Designing a nanobody against a putative pre-16S rRNA nuclease

Target, a bacterial putative pre-16S rRNA nuclease: MRRIIGIDFGLSKVGVAISDPSGIISMPLEVIRYKEQKDLVKSLKKIALEKNVKTLVIGYPLNMNYKENNMTEIIDKFKIIMEKNDFEIYLEDERLSSEYAKKIMRQQNIKTGKNKEMVDVLAASIILQTYLDRKK

Starting nanobody, numbered sequentially rather than by an antibody scheme: QVQLVESGGGLVQAGGTLKLSCAASGSTFPFYRMAWYRQAPGKQRELVASIFLDRMIYYADSVKGRFTISKDNAENTLYLRMNSLKPEDTAVYYCKAQQLGGGGLESYWGQGTQVTVSS

Folding the sequences together gives this model.
Amino acid sequence: MRRIIGIDFGLSKVGVAISDPSGIISMPLEVIRYKEQKDLVKSLKKIALEKNVKTLVIGYPLNMNYKENNMTEIIDKFKIIMEKNDFEIYLEDERLSSEYAKKIMRQQNIKTGKNKEMVDVLAASIILQTYLDRKK
Amino acid sequence: QVQLVESGGGLVQAGGTLKLSCAASGSTFPFYRMAWYRQAPGKQRELVASIFLDRMIYYADSVKGRFTISKDNAENTLYLRMNSLKPEDTAVYYCKAQQLGGGGLESYWGQGTQVTVSS
């Protein structure tokens, strides 16, 4: 079974998670930092080749306020670019994933401000796990 | 020096109940996922149940409705309550814990506890 990548999309960095080989559980993988979108695309293509991935699950702020509508436009454009690069793209509601990751880290005595990368990879893992659980 | 120690295995008749425990010690970071795996003779190790971020619970189809995973954060102990046991549940059961440490993703396994279900 091909592995699946989950993405917590951000303007200067993205959190990346990956499914286990059986497609049941999500695992944090890394944070990709980038300045230009072309560099993000290149990094994702490299990971996808190495891990044999063709499917990306991207967090998407459905039913959002004005501020999140701007992010959905950016994600829509990113989706089109990745589809042109031969990826299958699914969008997953992320409204609560980042806040939920922050809540868990606080409950486990991890400061969110100094551990922003951990929040990003956990949010990506939540996004991917939600998709995997729904797909089963 | 994270250590996971499973207990609660044993011999039980079909239809019986067991409760497995996995005591975790030596961790300076919280575990974002804990899980039970099992390995029957001649088979590959398989995921039985998982709890992710203390909220998202998975069960394998073969155990759904019969097994219950739970976690006691105060005692740092993972549990698996196994009801209506079948001979097919005979296996060594392993606890797995995952954390984000200073160097990234870290995974730990226990040594396992034997569960034998007689017909």

All structures and effects on binding described here were computed, and none was measured.

Step 1. As a result of F31T/Y58I, much predicted affinity was lost, and the starting design remained the incumbent. The binder's Phe31, in CDR1, had made no lasting contact, while Tyr58, in CDR2, had rested against target Ile24 and Lys136. The variant could not be placed reliably on the target. Isoleucine may have lacked the ring's reach, or Phe31 may have supported its own loop.

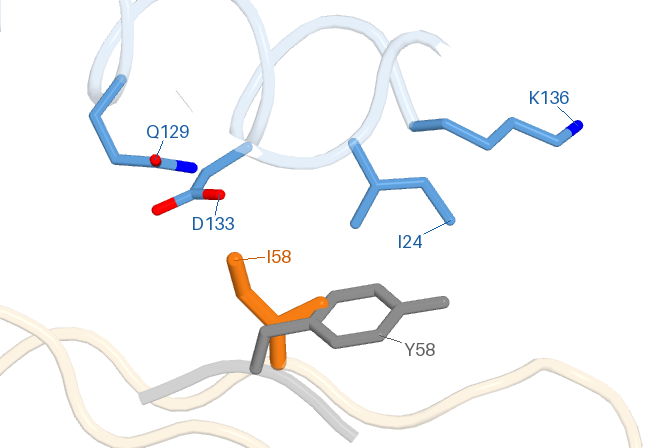
Y58I beside target Ile24, Gln129, Asp133 and Lys136, with the old side chain gray, the new one orange and target residues blue. In every panel, a dashed line is a polar contact in that particular model; only those that persist from model to model count as bonds in the text.

Step 2. Relative to the incumbent, P30F/G102P strengthened the predicted association, and both mutations were kept. In CDR1, Pro30 had touched target Gln108; the larger Phe30 also reached Ile104, a hydrophobic helix residue suited to an aromatic ring. CDR3 position 102 made no steady contact either way, though proline may have stiffened the loop. Binder Leu105 replaced Leu100 against target Pro28, and binder Met56 left target Thr130. Neither mutation could be credited alone.

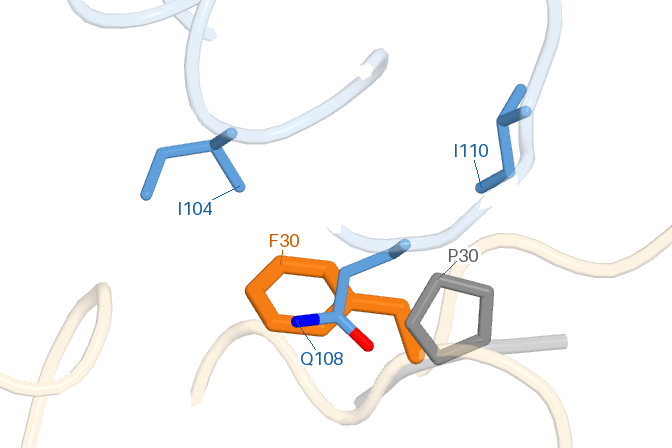
P30F with target Ile104, Gln108 and Ile110.

Step 3. The verdict on F30W/F52R was that it would be strongly detrimental to predicted binding. No dependable complex emerged. The binder's Phe52, in CDR2, had lain along a target helix at Ser125, Ile126 and Gln129, and arginine would bring charge to that uncharged surface. Tryptophan might also have been too bulky for Phe30's place by target Ile104 and Gln108.

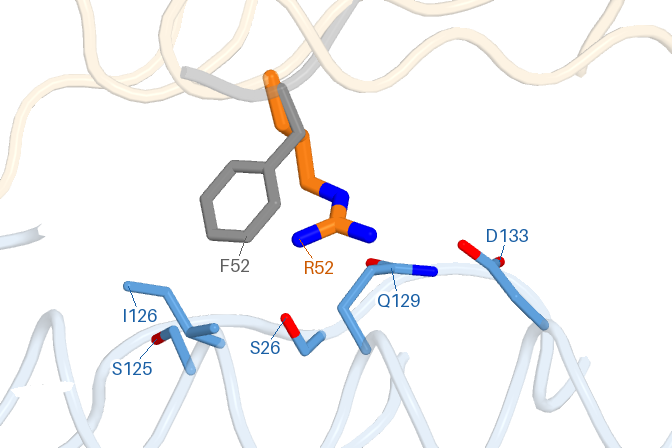
F52R, with the variant laid onto the earlier pose, beside target Ser26, Ser125, Ile126, Gln129 and Asp133.

Step 4. The S50L/F52L variant's predicted binding fell far below the incumbent's, and its position on the target was uncertain. The binder's Ser50, in CDR2, had only grazed target Ile25, and leucine may have crowded that spot. Leu52 stayed hydrophobic but lacked the flat ring that had covered target Ser125, Ile126 and Gln129, hinting that shape mattered too.

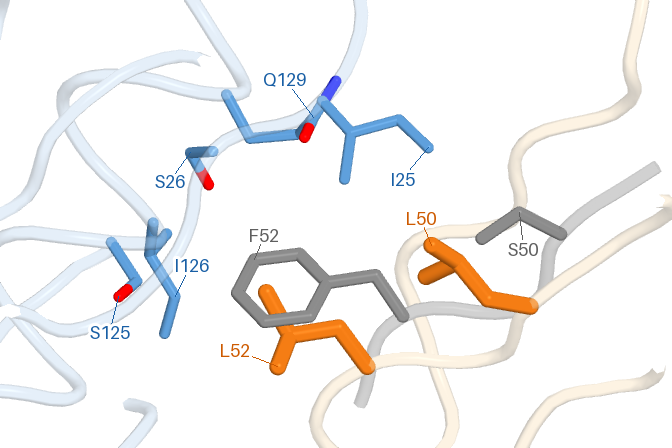
F52L and S50L with target Ile25, Ser26, Ser125, Ile126 and Gln129.

Step 5. Were the binder to take on L53V/Q98F, the expected result would be improved binding, so this variant became the incumbent. In CDR2, Leu53 had contacted target Tyr100, Ile104 and Ile126, with a backbone hydrogen bond to Tyr100. Val53 lost that bond and Ile104 but gained Leu122. In CDR3, Phe98 brushed target Ile25, where Gln98 had made no steady contact. Binder Phe52 also reached target Leu122, and Met56 regained Thr130. The shorter valine may have let CDR2 settle closer, though Phe98 could also have contributed.

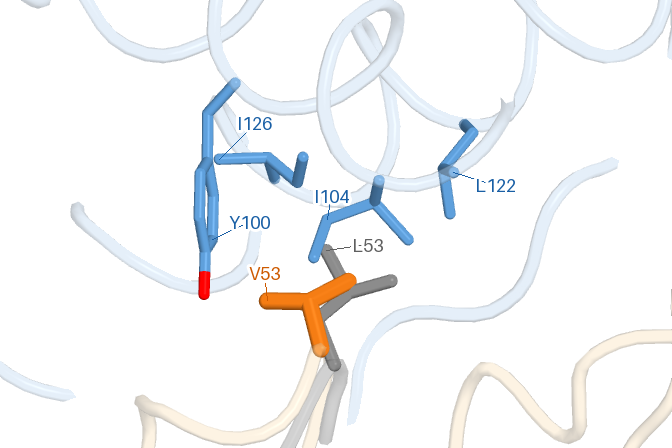
L53V with target Tyr100, Ile104, Leu122 and Ile126.

Step 6. With R55I/S107D, predicted affinity dropped sharply, and the incumbent stood. Ile55 in CDR2 touched target Tyr100 as arginine had, and CDR3 position 107 formed no steady contact before or after. Yet the binder shifted: Phe31 met target Met105, Ile110 and Met118, while Tyr32 left Pro28 and Leu122, and Phe52 left Ile126. The new contacts apparently did not replace the old, and the mutated residues' own contacts did not explain the movement.

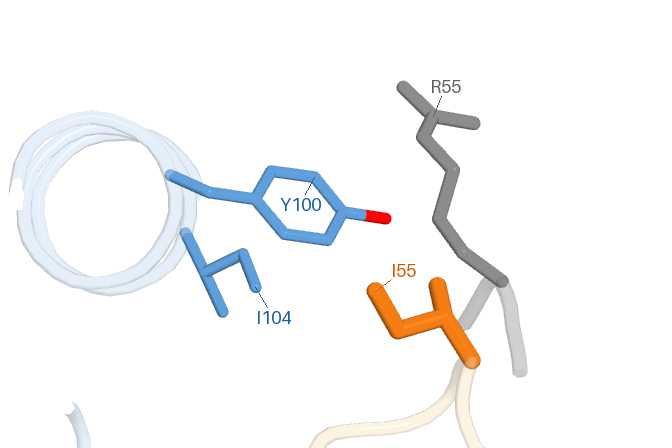
R55I with target Tyr100 and Ile104.

Step 7. Compared with the incumbent, F30P/R55I left the predicted association about the same and was not kept. Binder Pro30 touched target Gln108 and Ile110 but not Ile104, which binder Asp54 picked up. Ile55 stayed against target Tyr100, while Phe52 lost Leu122. Thus isoleucine at 55 was tolerable in this pairing, and Phe30 was not indispensable, a caution against crediting it alone for step 2.

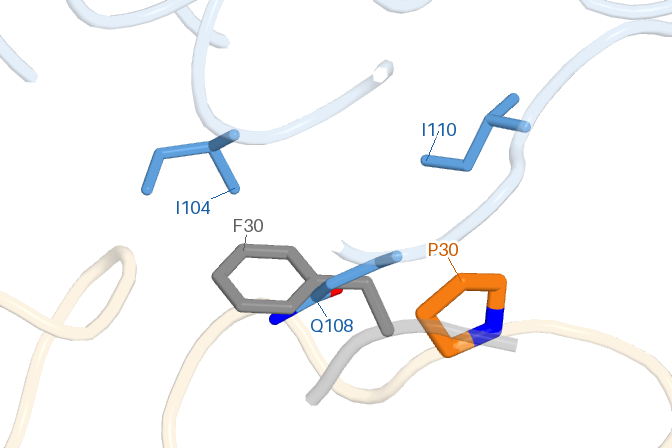
F30P with target Ile104, Gln108 and Ile110.

Step 8. S50D/R55K was judged highly detrimental to modelled binding. The nanobody took a different pose, in which Asp50 formed a salt bridge with target Arg134 and Lys55 had none of arginine's contact with target Tyr100. A charge beside the hydrophobic target Ile25, which Ser50 had skimmed, may have disfavored the original arrangement. A new salt bridge did not make a better interface.

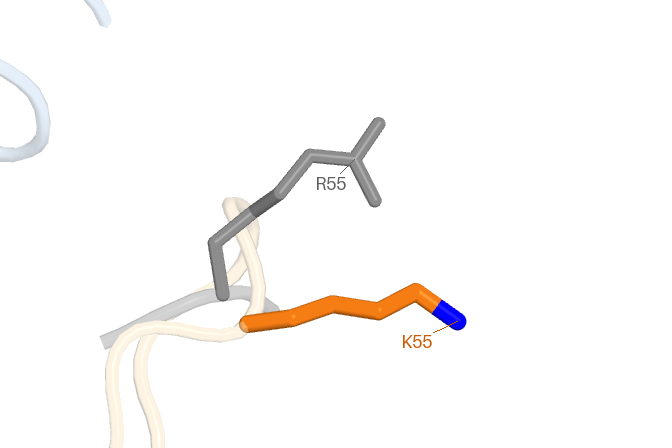
R55K, with the old binder laid onto the new pose and no target residue close enough to draw.

Step 9. In the predictions, the R33S/Y58I variant greatly underperformed the incumbent and found no trustworthy pose. The binder's Arg33, in CDR1, had lain against target Ile25 and hydrogen-bonded to Gln129 and the Ser26 backbone. Serine was probably too short to span these partners. However, Y58I again removed the ring beside target Ile24 and Lys136, so the loss could not be assigned to Arg33 alone.

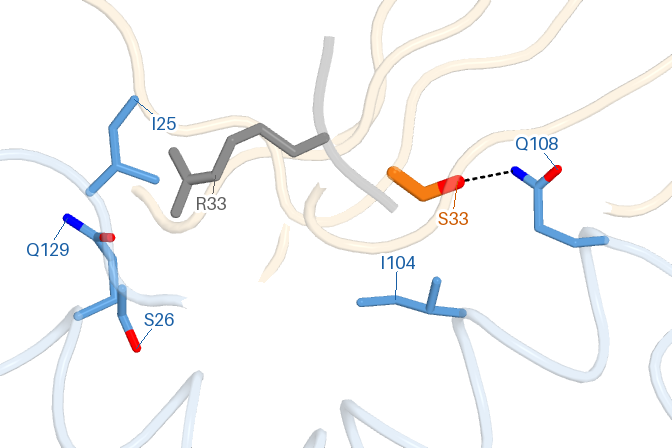
R33S with target Ile25, Ser26, Ile104, Gln108 and Gln129.

Step 10. If the binder took on F52Y/R55N, the expected result would be a large loss of binding. The variant had no credible placement. Tyrosine added only a hydroxyl to the binder's Phe52, but the site among target Leu122, Ser125, Ile126 and Gln129 may have offered it no room or partner. The short, polar Asn55 may also have covered target Tyr100 less well than arginine.

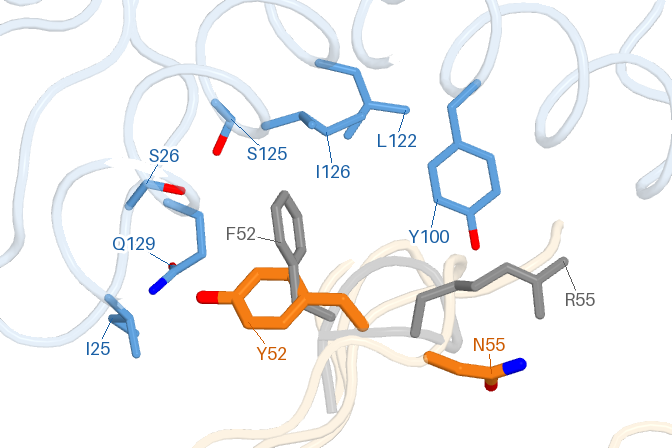
F52Y and R55N, with the variant laid onto the earlier pose, beside target Ile25, Ser26, Tyr100, Leu122, Ser125, Ile126 and Gln129.

Step 11. As a result of Y58F/L100I, predicted affinity was neither clearly gained nor lost, so the incumbent stayed. Binder Phe58 kept target Ile24 but lost Lys136, suggesting that the hydroxyl was dispensable here. In CDR3, Ile100 retained leucine's contact with target Met118 and added Met105 and Asn115. Either the extra contacts were worth little or the two mutations offset each other.

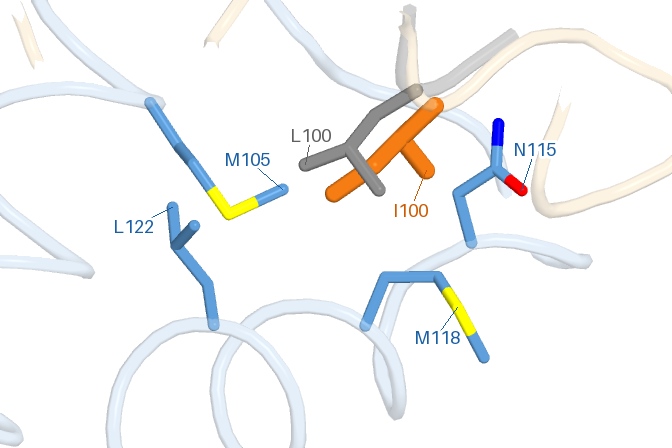
L100I with target Met105, Asn115, Met118 and Leu122.

Step 12. Relative to the incumbent, G104N/L105V did not appreciably alter the predicted association and was set aside. Both mutations lay in the binder's CDR3. Position 104 made no lasting contact as glycine or asparagine, and Val105 met target Pro28 just as leucine had. A smaller aliphatic side chain appeared sufficient against that nonpolar ring.

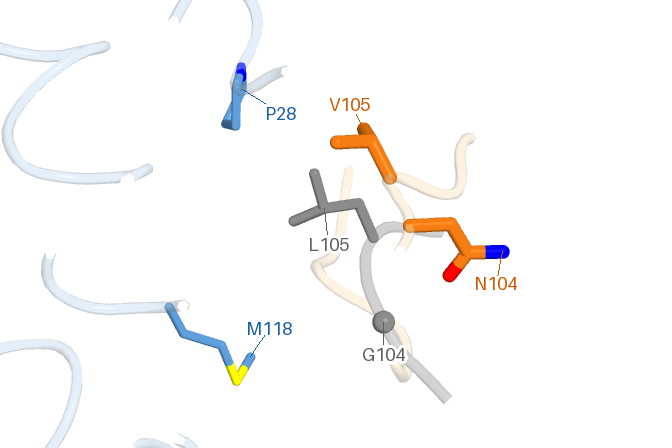
L105V and G104N with target Pro28 and Met118.

Step 13. The computed verdict on T28L/G104R was that it was inconsequential, and the incumbent held. The binder's Thr28, in CDR1, had lightly touched target Gln108; neither Leu28 nor Arg104 engaged the target steadily. Binder Phe30 gained target Leu122 and Phe98 settled against Ile25, without evident benefit. Both mutated positions seemed peripheral enough to accept quite different chemistry.

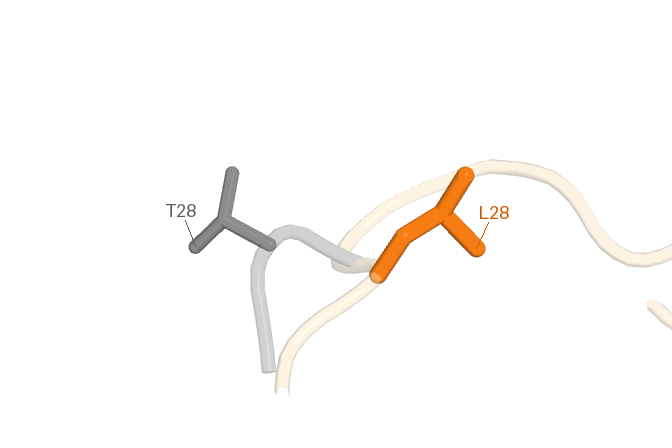
T28L, with the old binder laid onto the new pose and no target residue near enough to show.

Step 14. The F52A/Y58R variant's modelled binding lagged far behind the incumbent's, with no convincing pose. Alanine removed the binder's ring from target Leu122, Ser125, Ile126 and Gln129, probably leaving a gap. Arginine replaced the ring beside target Ile24 and brought positive charge toward Lys136. Either change could have accounted for the loss.

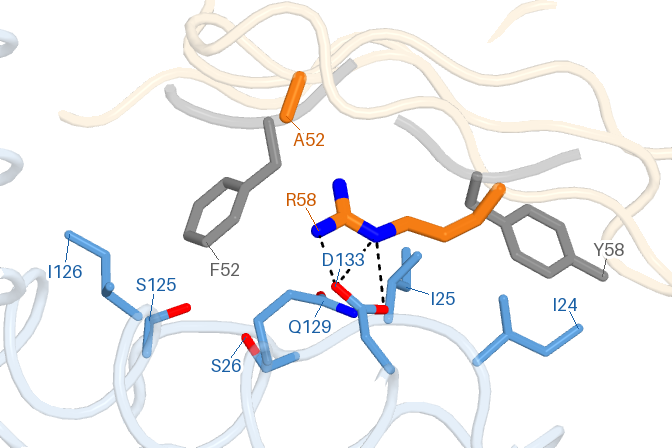
Y58R and F52A with target Ile24, Ile25, Ser26, Ser125, Ile126, Gln129 and Asp133.

Step 15. Were the binder to adopt L105V/S107D, binding would be expected to improve, and the pair entered the incumbent. Binder Val105 preserved the contact with target Pro28, Asp107 made no steady contact, and Phe98 leaned more fully on target Ile25. That last change had brought no benefit in step 13, so contacts did not readily explain the gain. L105V had been part of a neutral pair and S107D of a damaging one, suggesting that their effects depended on context.

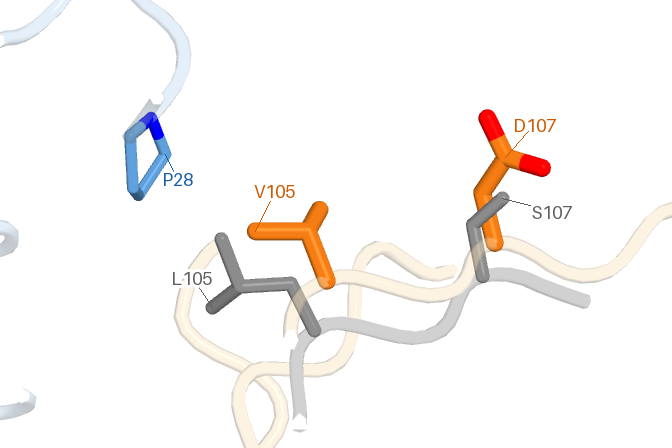
L105V and S107D with target Pro28.

Step 16. As a result of R55N/Y58F, a great deal of predicted affinity was lost. No reliable pose remained. Binder Arg55 had rested on target Tyr100, and Tyr58 now on Ile24 alone. Because Y58F had been tolerated in step 11, albeit in another background, suspicion fell on Asn55, which may have offered too little surface to the target's aromatic ring.

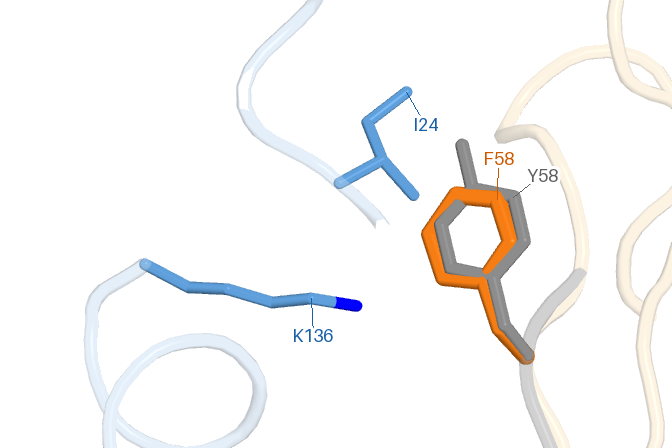
Y58F, with the variant laid onto the earlier pose, beside target Ile24 and Lys136.

Step 17. Against the incumbent, Y32N/Y58F greatly weakened the predicted association. Binder Phe58 still touched target Ile24. In CDR1, however, Tyr32 had bridged target Pro28 and Leu122, whereas Asn32 only grazed Leu122. Replacing a broad ring with a small amide between these nonpolar residues was the likelier cause.

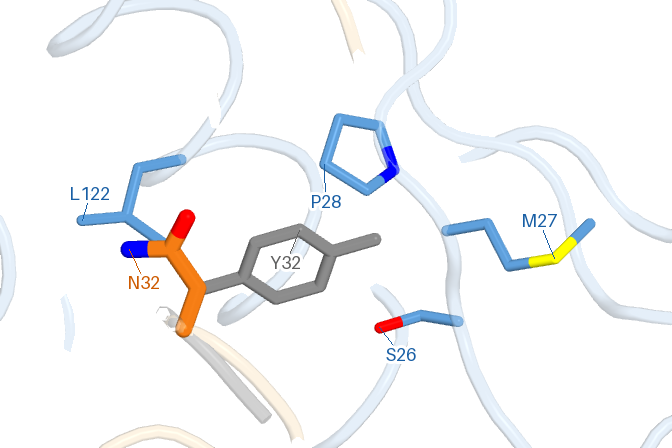
Y32N with target Ser26, Met27, Pro28 and Leu122.

Step 18. F52Y/Y58H was predicted to be severely detrimental, and the variant could not be positioned with confidence. Both binder residues stayed aromatic but changed in polarity: Tyr52 brought a hydroxyl toward the helix bearing target Leu122 and Ile126, and His58 offered a smaller, more polar ring to Ile24. Aromatic character alone was apparently not enough.

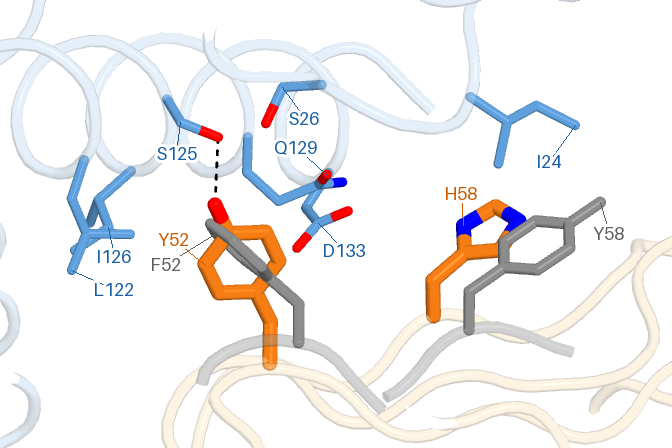
F52Y and Y58H with target Ile24, Ser26, Leu122, Ser125, Ile126, Gln129 and Asp133.

The best design was the incumbent from step 15, carrying P30F/L53V/Q98F/G102P/L105V/S107D. Its predicted binding was far better than the starting design's, and its interface was modelled with confidence.

Final nanobody: QVQLVESGGGLVQAGGTLKLSCAASGSTFFFYRMAWYRQAPGKQRELVASIFVDRMIYYADSVKGRFTISKDNAENTLYLRMNSLKPEDTAVYYCKAFQLGPGGVEDYWGQGTQVTVSS

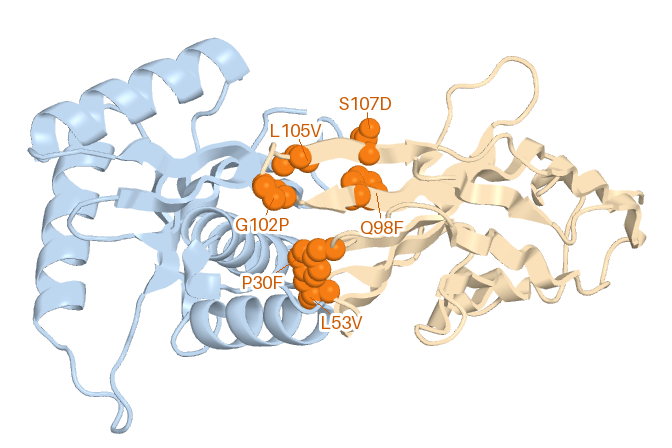
The final complex, with the target pale blue, the binder pale orange and side chains that differ from the start as orange spheres.

The predictions favored a largely hydrophobic interface built around binder Phe52, against target Leu122, Ser125, Ile126 and Gln129. Every variant that replaced it fared much worse, although each carried a second mutation. They also favored Tyr32 across target Pro28 and Leu122, the long Arg33 hydrogen-bonding to target Gln129 and the Ser26 backbone, and tyrosine or, in one pairing, phenylalanine at 58 against target Ile24.

Around this core, the final model placed binder Phe30 against target Ile104, Gln108, Ile110 and Leu122, Met56 against Gln129 and Thr130, and Phe98 against Ile25. Aliphatic side chains suited binder position 100, near target Pro28, Met118 and Val121, and position 105, at Pro28. Binder Val53, with the backbone hydrogen bond restored, and Arg55 covered target Tyr100. Pro102 and Asp107 came with improvements despite making no steady contact.

The predictions argued against enlarging or charging binder Ser50, replacing Phe52, and putting short polar residues at 32, 33 or 55 or isoleucine, arginine or histidine at 58. Because mutations always came in pairs, these preferences remained inferences, but keeping the established pose and its ring contacts was consistently favored over trading them for new contacts elsewhere.